# Tuning a nanobody against a Lentzea protein

The target, a putative peptidoglycan binding domain-containing protein from Lentzea: MTDDWGDEGELSRSTFPNSSATGIWQKVLYADGYLTVNDIDCRFGPGTESATIRWQAARGLGDDGRVGPLTFGRADNQLRATSDPEIFRYDGTNHDEYFLRVNGRYELFPGHVAYYRSISSAC

The starting binder, a nanobody (VHH): QVQLQESGGGLVQPGGSLRLSCAASGFTFSTSSMRWYRQAPGEEREFVAFISSDAFLINYADSVKGRFTISRDNGKNTLYLQMNSLKPEDTAVYFCVAGLATGTHSWGQGTQVTVSS

Co-folded model of the target and the binder:
Amino acid sequence: MTDDWGDEGELSRSTFPNSSATGIWQKVLYADGYLTVNDIDCRFGPGTESATIRWQAARGLGDDGRVGPLTFGRADNQLRATSDPEIFRYDGTNHDEYFLRVNGRYELFPGHVAYYRSISSAC
Amino acid sequence: QVQLQESGGGLVQPGGSLRLSCAASGFTFSTSSMRWYRQAPGEEREFVAFISSDAFLINYADSVKGRFTISRDNGKNTLYLQMNSLKPEDTAVYFCVAGLATGTHSWGQGTQVTVSS
């Protein structure tokens, strides 16, 4: 996952449902109060879908529970740089969430780049 | 010139404790994310712990959670690793690693930790 979230495909129960990119999305849902920390498991199941629908509806997006460019891009626009060049802050409605980005790639866990096509041992 | 100097390694019995230090210079420590890695003989480097510049983001490898604590003192340009309940499996060279503004990482020379009865 690079600096433009959502430009590599769609996340859903049927599309890349077991992926570290799903973990990045679940952190957004957690920051906005739609998931708990224990729900960040890199698996796009019914709970993540339901949370996604609610997240989309609250923002006036199509609430299909699918994380395409519009949905992921809306979350990406809420990222703010910090004084630490590797750290980006998402100002969530429930809490601030921090994302690690190294050499232009988001890491779900240090040393583990987030991918659409694979789940990480960090999940 | 980036310099990372680890210290505090040594020989310790299982169940013992050590505190590692890493003195940093030649870059802006107060805005850099910092890491500890370790490497046992014949093995690849293994992530141990991460701390962001303001300490809001902290991560640990599962194998050390609850036993190791990463911390930093930005006033002293120093990174720490408190290592408790040490096991023989923790035997390794421990490296301090800095995330630089250039997007690259800089590595210290390492300090040996040996856990043996």
């Amino acid at each position: 996952m690079t600096d433009d979230w959502g430009d590599e495909g769609e996340l859903s129960r049927s599309t890349f449902p077991n992926s570290s990119a799903t973990g990045i999305w679940q952190k957004v849902l957690y920051a906005d109060g739609y998931l708990t920390v224990n729900d960040i498991d890199c698996r796009f199941g019914p709970g993540t879908e339901s949370a996604t629908i609610r997240w989309q509806a609250a923002r006036g997006l199509g609430d299909d529970g699918r994380v395409g460019p519009l949905t992921f891009g809306r979350a990406d626009n809420q990222l703010r740089a910090t004084s630490d060049p590797e750290i980006f802050r998402y100002d969530g409605t429930n809490h601030d969430e921090y994302f690690l980005r190294v050499n232009g790639r988001y890491e779900l866990f240090p040393g583990h780049v987030a991918y659409y096509r694979s789940i990480s041992s960090a999940c | 010139q980036v310099q990372l100097q680890e210290s505090g390694g040594g020989l310790v019995q299982p169940g013992g404790s050590l505190r590692l230090s890493c003195a940093a210079s030649g870059f802006t420590f107060s805005t850099s994310s910092m890491r500890w890695y370790r490497q046992a003989p014949g093995e690849e480097r293994e992530f141990v712990a991460f701390i962001s510049s303001d300490a809001f983001l902290i991560n640990y490898a599962d194998s050390v959670k609850g036993r190791f604590t990463i911390s930093r003192d930005n006033g002293k340009n120093t990174l720490y690793l408190q290592m408790n309940s040490l096991k023989p499996e923790d035997t390794a060279v421990y490296f301090c690693v800095a995330g630089l503004a250039t997007g690259t990482h800089s590595w210290g020379q390492g300090t040996q930790v040996t856990v043996s009865s």

The site combines an acidic target loop, carrying Asp84 and Glu86, with a largely hydrophobic surface formed by Ile87, Tyr98, Leu100, Phe109 and Pro110. The nanobody meets the acids with polar residues from all three binding loops (CDR1, CDR2 and CDR3), and covers the hydrophobic surface with CDR2 and its framework residue Phe47.

Numbering is sequential along each chain, with no antibody scheme applied. All structures and binding effects here are computed, and none has been tested experimentally. Each variant is built from and compared with the baseline, meaning the best design so far.

Variant 1. The binder's Ser53, in CDR2, rests against the target's Asp84 and hydrogen bonds to it through both backbone and side chain. Does tryptophan in place of Ser53 favor or disfavor binding? Prediction: It strongly disfavors binding, and the baseline stays. No reliable bound arrangement emerges. Tryptophan lacks serine's hydroxyl and is probably too bulky for this polar spot.

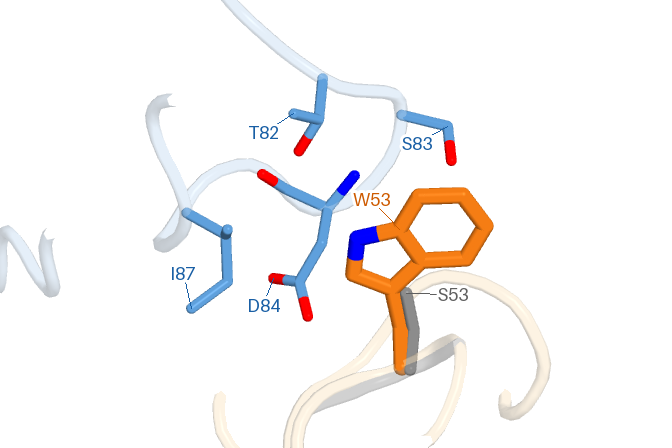
Tryptophan in place of Ser53, overlaid on the baseline pose, with the old side chain gray, the new one orange and target residues Thr82, Ser83, Asp84 and Ile87 blue. Throughout, dashed lines are the polar contacts of just the one model drawn; the text counts only contacts that most of the models share.

Variant 2. The binder's Thr31 (CDR1) leans on target Ser83, while its Gly103 (CDR3) grazes target Asn103. With serine in place of Thr31 and methionine in place of Gly103, is the binder at least as good as the baseline? Prediction: No, it falls far short, and both replacements are dropped. Its placement on the target is uncertain. A long side chain may be hard to fit where glycine sits, though either change could be responsible.

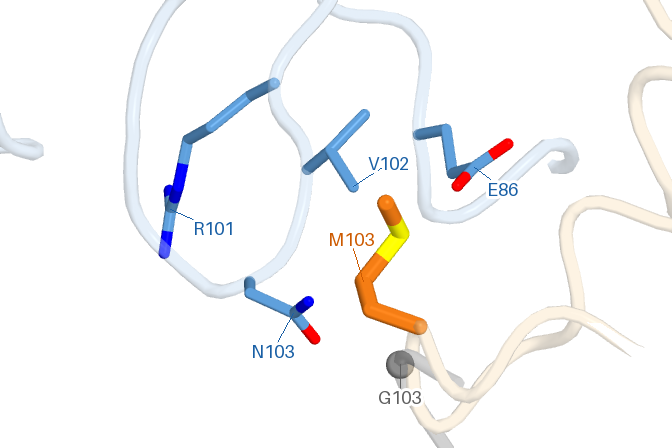
Methionine in place of Gly103, overlaid on the baseline pose near target Glu86, Arg101, Val102 and Asn103.

Variant 3. In CDR2, Phe50 covers the target's Ile87, Leu100 and Pro110, and Ser52 also touches Ile87. Do leucine in place of Phe50 and arginine in place of Ser52 push affinity up or down? Prediction: Sharply down, so neither is kept. There is no dependable complex to inspect, but shrinking a broad ring and adding a charge both seem ill suited to a hydrophobic patch.

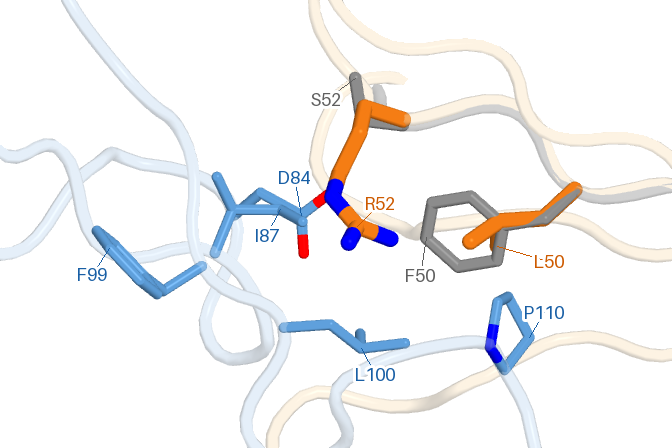
Leucine in place of Phe50 and arginine in place of Ser52, overlaid on the baseline pose near target Asp84, Ile87, Leu100 and Pro110.

Variant 4. Binder Thr31 contacts target Ser83, and Phe56 in CDR2 lies against target Tyr98. Do glutamate in place of Thr31 and tryptophan in place of Phe56 favor or disfavor binding? Prediction: They heavily disfavor it and are discarded. The binder finds no convincing position. Glutamate might be repelled by the acidic loop, or the larger ring might crowd Tyr98.

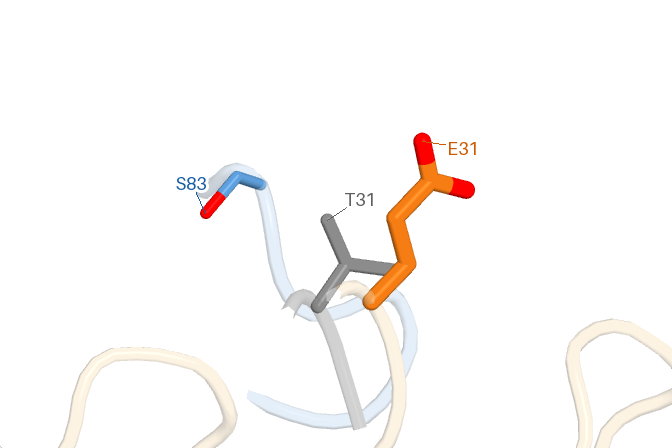
Glutamate in place of Thr31, beside target Ser83.

Variant 5. The binder's Gly103 only brushes the target's Asn103. Does a variant with tyrosine in place of Gly103 at least match the baseline? Prediction: No, it misses by a wide margin, and glycine stays. The new contacts cannot be assigned with confidence. Since this replacement comes alone, it suggests that CDR3 needs glycine's small size or backbone flexibility here.

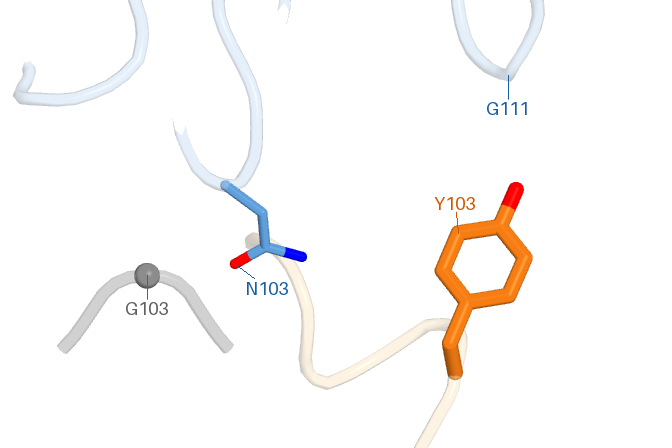
Tyrosine in place of Gly103, overlaid on the baseline pose near target Asn103 and Gly111.

Variant 6. Ser33 in CDR1 and Ser53 in CDR2 both hydrogen bond to target Asp84. Which way does affinity move with tyrosine in place of Ser33 and glutamine in place of Ser53? Prediction: Far down, so the serines remain. No trustworthy complex results. Both new side chains can donate hydrogen bonds, but they may reach too far for an aspartate this close.

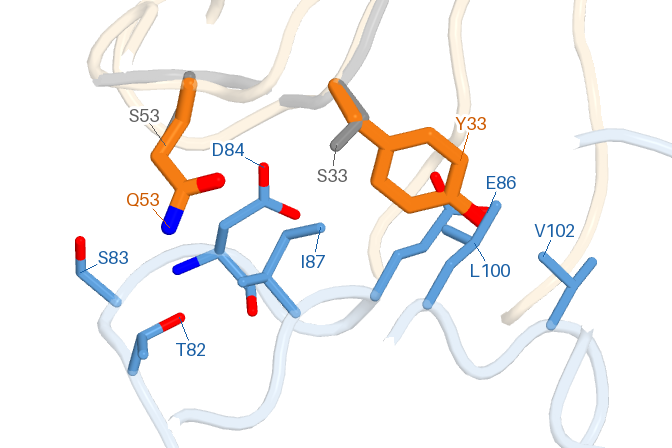
Tyrosine in place of Ser33 and glutamine in place of Ser53, overlaid on the baseline pose near target Ser83, Asp84, Glu86 and Ile87.

Variant 7. Binder Thr31 sits against target Ser83, while Leu57 in CDR2 skims target Ile87, Tyr98 and Leu100. Do aspartate in place of Thr31 and phenylalanine in place of Leu57 help or hinder binding? Prediction: They hinder it greatly, and neither goes forward. The binding geometry is unresolved. As in variant 4, an acid near the acidic loop arrives with extra bulk near Tyr98, and the effects cannot be separated.

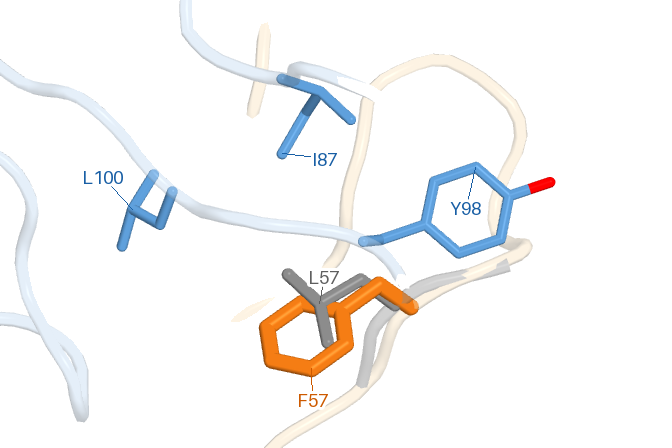
Phenylalanine in place of Leu57, overlaid on the baseline pose near target Ile87, Tyr98 and Leu100.

Variant 8. Binder Ser53 offers its hydroxyl to target Asp84. Is leucine in place of Ser53 at least as good as the baseline? Prediction: No, it is far worse, and serine is retained. The model gives no credible fit. A branched hydrocarbon probably crowds the aspartate while offering it no side-chain hydrogen bond.

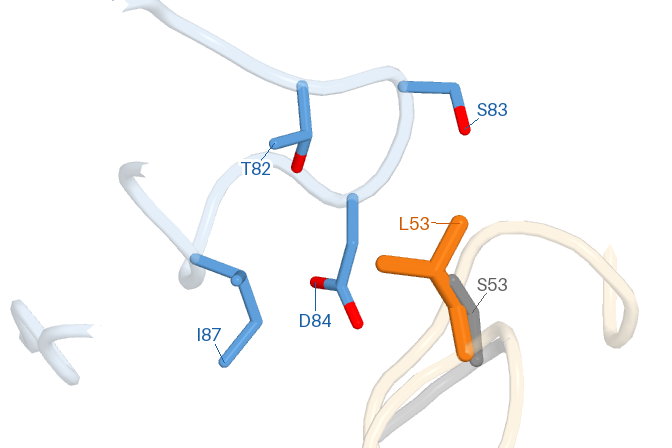
Leucine in place of Ser53, overlaid on the baseline pose near target Thr82, Ser83, Asp84 and Ile87.

Variant 9. Asn59 in CDR2 lies on the target's Phe109 and Pro110. Does tyrosine in place of Asn59 push affinity up or down? Prediction: Up, and this becomes the baseline. Tyr59 touches the same partners. An aromatic ring likely complements the phenylalanine and proline rings better than a small polar amide does.

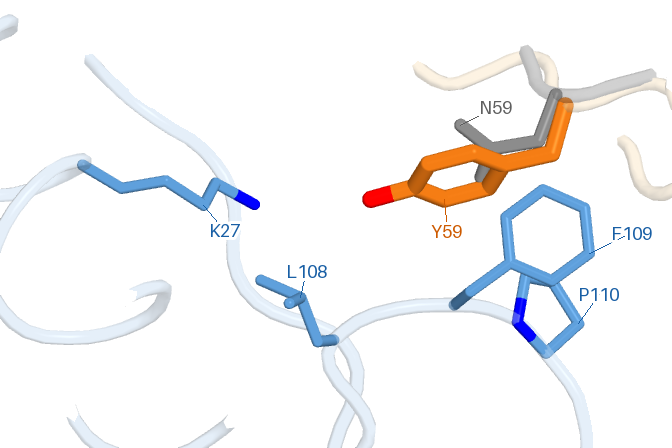
Tyrosine in place of Asn59, with target Lys27, Leu108, Phe109 and Pro110.

Variant 10. Ala101 in CDR3 makes glancing contact with target Pro85. Does lysine in place of Ala101 favor or disfavor binding? Prediction: It does neither appreciably, so alanine stays. Lys101 also just skims Pro85 and forms no salt bridge. A positive charge that is merely near the acidic loop seems to add little.

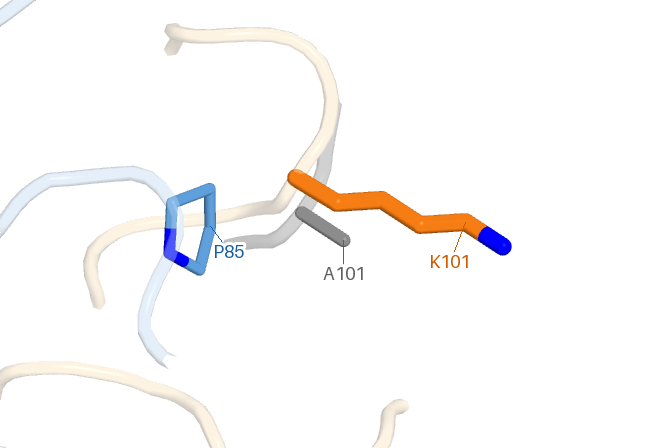
Lysine in place of Ala101, beside target Pro85.

Variant 11. The binder's Ser53 still hydrogen bonds to the target's Asp84. Does asparagine in place of Ser53 clear the bar set by the baseline? Prediction: Yes, it surpasses it and is carried forward with Tyr59. Asn53 keeps the packing and backbone hydrogen bond with Asp84, but its side chain bonds to target Ser83 instead. Elsewhere, binder Leu57 settles onto target Ile87, and binder Gly103 forms a backbone-to-backbone hydrogen bond with target Asn103. Binder Thr31 and Ser52 lose their respective contacts with Ser83 and Ile87. The gain may owe as much to these shifts as to the compact amide itself.

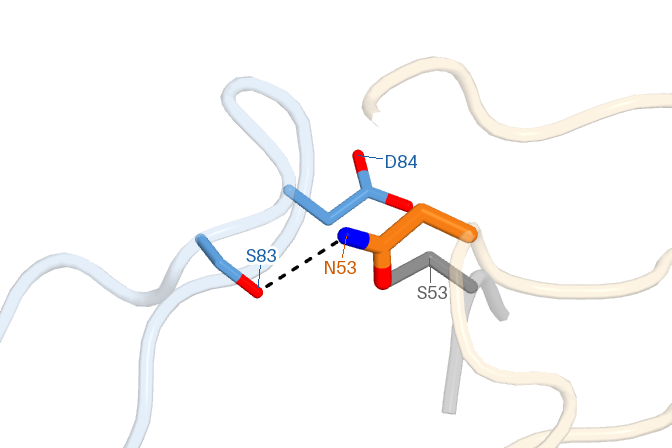
Asparagine in place of Ser53, with target Ser83 and Asp84.

Variant 12. His105 in CDR3 hydrogen bonds to target Glu86 and rests on target Val102. Does lysine in place of His105 raise or lower affinity? Prediction: It lowers it substantially, so histidine stays. Despite its charge, Lys105 makes no bond to Glu86 and scarcely reaches Val102. Binder Ser33 also switches a hydrogen bond from Asp84 to Glu86. The rigid histidine ring probably positions its donor in a way that flexible lysine cannot.

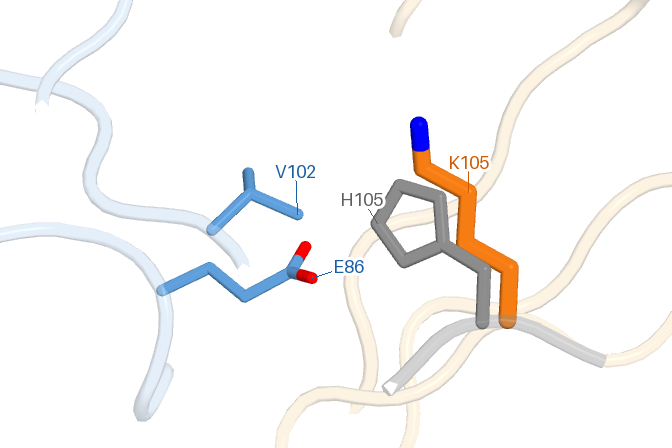
Lysine in place of His105, with target Glu86 and Val102.

Variant 13. The binder's Phe56 and Leu57 both contact target Tyr98, and Leu57 also meets target Ile87. Do isoleucine in place of Phe56 and valine in place of Leu57 favor or disfavor binding? Prediction: They favor it, and both join the baseline. The smaller residues keep the same partners, and binder Ser52 regains contact with Ile87. In CDR3, Gly103 loses its bond to target Asn103, and His105 no longer rests on target Val102. Compact branched side chains may seat CDR2 more snugly, though neither replacement can be credited alone.

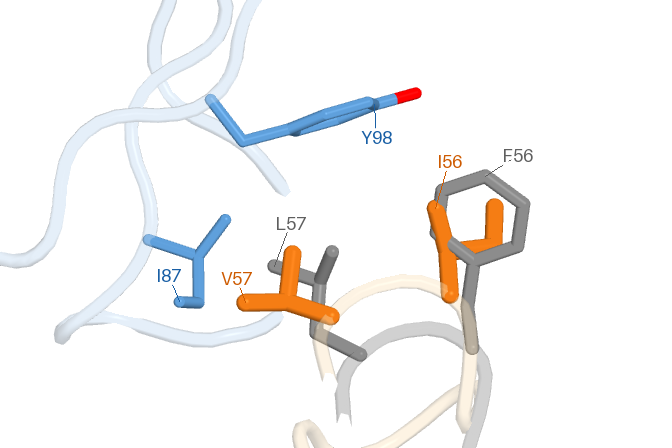
Isoleucine in place of Phe56 and valine in place of Leu57, with target Ile87 and Tyr98.

Variant 14. Binder Asn53 hydrogen bonds to target Ser83 and, through the backbone, to Asp84. Does tyrosine in place of Asn53 measure up to the baseline? Prediction: No, it falls short and is set aside. Tyr53 keeps the backbone bond and lies against target Thr82 and Asp84, while binder Thr31 touches Ser83 again. The added packing apparently cannot compensate for a bulky side chain that makes no hydrogen bond to the loop.

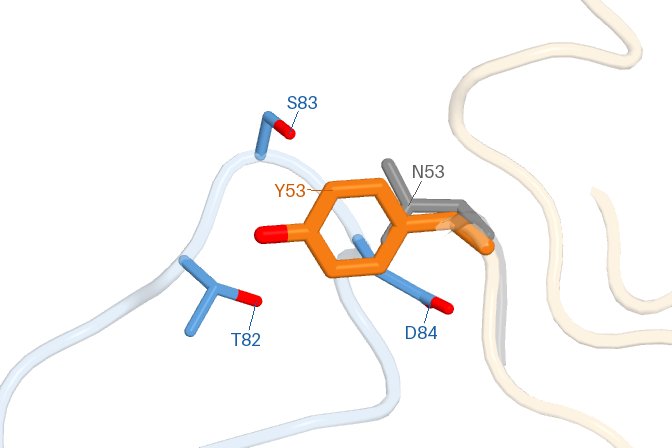
Tyrosine in place of Asn53, with target Thr82, Ser83 and Asp84.

Variant 15. Ser32 in CDR1 has only marginal contact with target Asp84. Does arginine in place of Ser32 push affinity up or down? Prediction: Neither direction, it seems, and serine remains. Arg32 grazes target Asp84 and Pro85 without forming a salt bridge, which suggests that this position is peripheral to the interface.

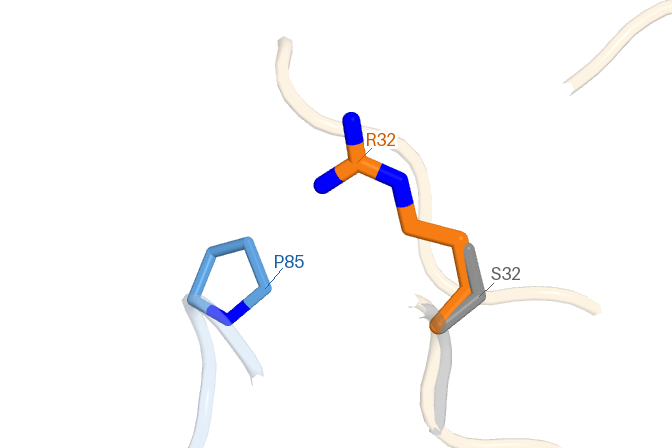
Arginine in place of Ser32, beside target Pro85.

Variant 16. Binder Ser33 holds target Asp84 through backbone and side-chain hydrogen bonds, while Gly99 in CDR3 just reaches target Glu86. Do glycine in place of Ser33 and threonine in place of Gly99 favor or disfavor binding? Prediction: They strongly disfavor it, and both are dropped. Thr99 nestles against Glu86 and hydrogen bonds to it, but Gly33 all but lets go of Asp84. The lost bonds plausibly outweigh the new one, although threonine may carry a cost of its own.

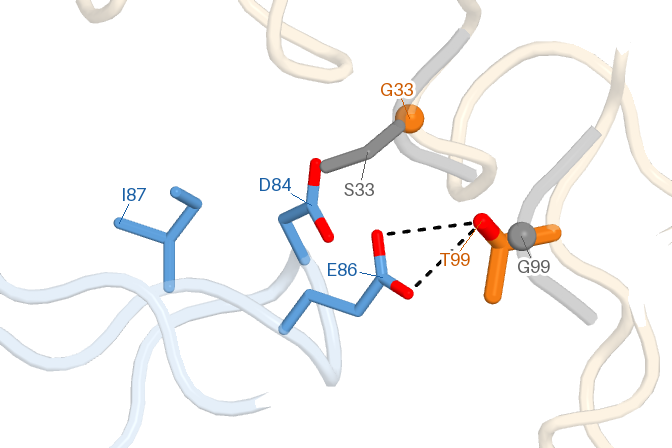
Glycine in place of Ser33 and threonine in place of Gly99, with target Asp84, Glu86 and Ile87.

Variant 17. The binder's Tyr59 spans the target's Phe109 and Pro110. Is alanine in place of Tyr59 at least as good as the baseline? Prediction: No, it is worse, and tyrosine stays. Ala59 still touches Pro110 but loses Phe109, supporting the idea that this position benefits from a side chain broad enough to cover both.

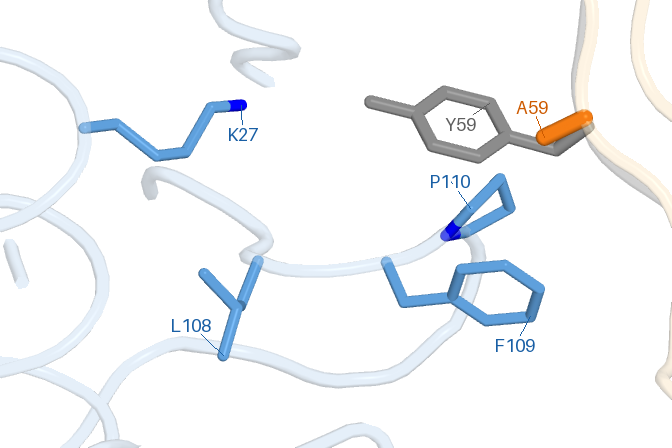
Alanine in place of Tyr59, with target Lys27, Leu108, Phe109 and Pro110.

Variant 18. Binder Asn53 bonds to both Ser83 and Asp84 of the target. Which way does affinity move with the original serine in place of Asn53? Prediction: Neither way to any clear degree, so asparagine is kept. Ser53 trades the Ser83 bond for one to Asp84, and binder Thr31 returns to Ser83. Asparagine's earlier advantage may depend on its surroundings, since positions 56 and 57 have changed in the meantime.

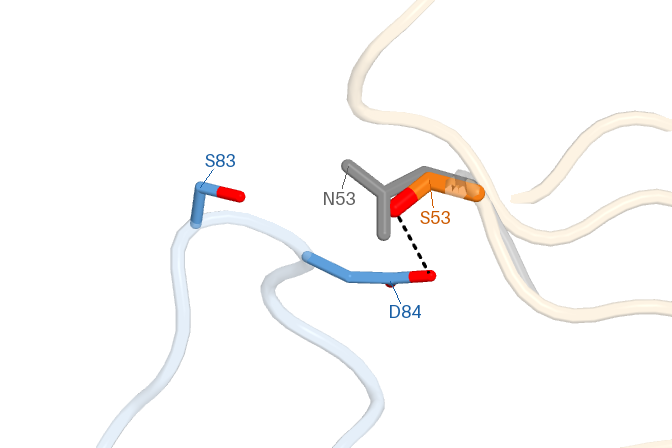
Serine in place of Asn53, with target Ser83 and Asp84.

The best design overall is variant 13: QVQLQESGGGLVQPGGSLRLSCAASGFTFSTSSMRWYRQAPGEEREFVAFISNDAIVIYYADSVKGRFTISRDNGKNTLYLQMNSLKPEDTAVYFCVAGLATGTHSWGQGTQVTVSS

It carries Asn53, Ile56, Val57 and Tyr59, all in CDR2. It is predicted to bind far better than the starting nanobody, and its interface is modeled with confidence.

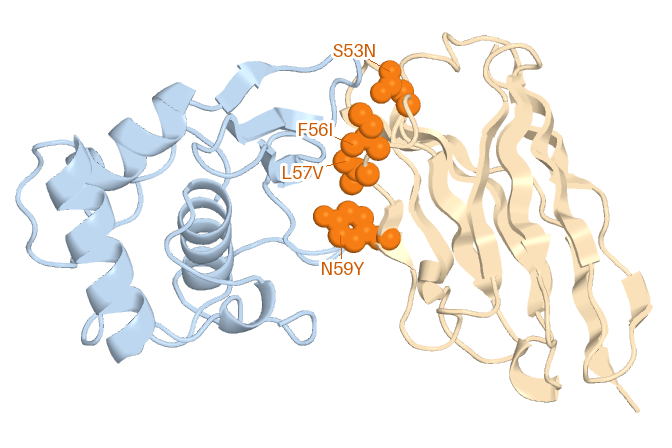
The whole final complex, with the target pale blue, the binder pale orange and the side chains that differ from the start shown as orange spheres.

So what does this target want from a binder? At the acidic loop, the predictions favor well-placed polar groups. Binder Ser33 and a small polar residue at position 53, either asparagine or serine, hold target Asp84. Target Glu86 takes a salt bridge from binder Arg35, which is never varied, and a hydrogen bond from binder His105.

On the hydrophobic surface, the predictions favor tyrosine at binder position 59, over target Phe109 and Pro110. They also favor the compact pair Ile56 and Val57 at the patch formed by target Tyr98 and Ile87. The binder's Phe47, Phe50 and Ser52 complete the packing, though none is tested alone.

The replacements to avoid, by these predictions, are bulky hydrophobic or aromatic residues at binder position 53, tyrosine at 103, lysine at 105 and alanine at 59. Acids at 31 and changes at 33, 50 or 52 are also suspect, but that evidence comes only from paired replacements. Extra positive charge at 32 or 101 brings no expected gain, so the acidic loop appears to reward hydrogen bond geometry more than charge alone.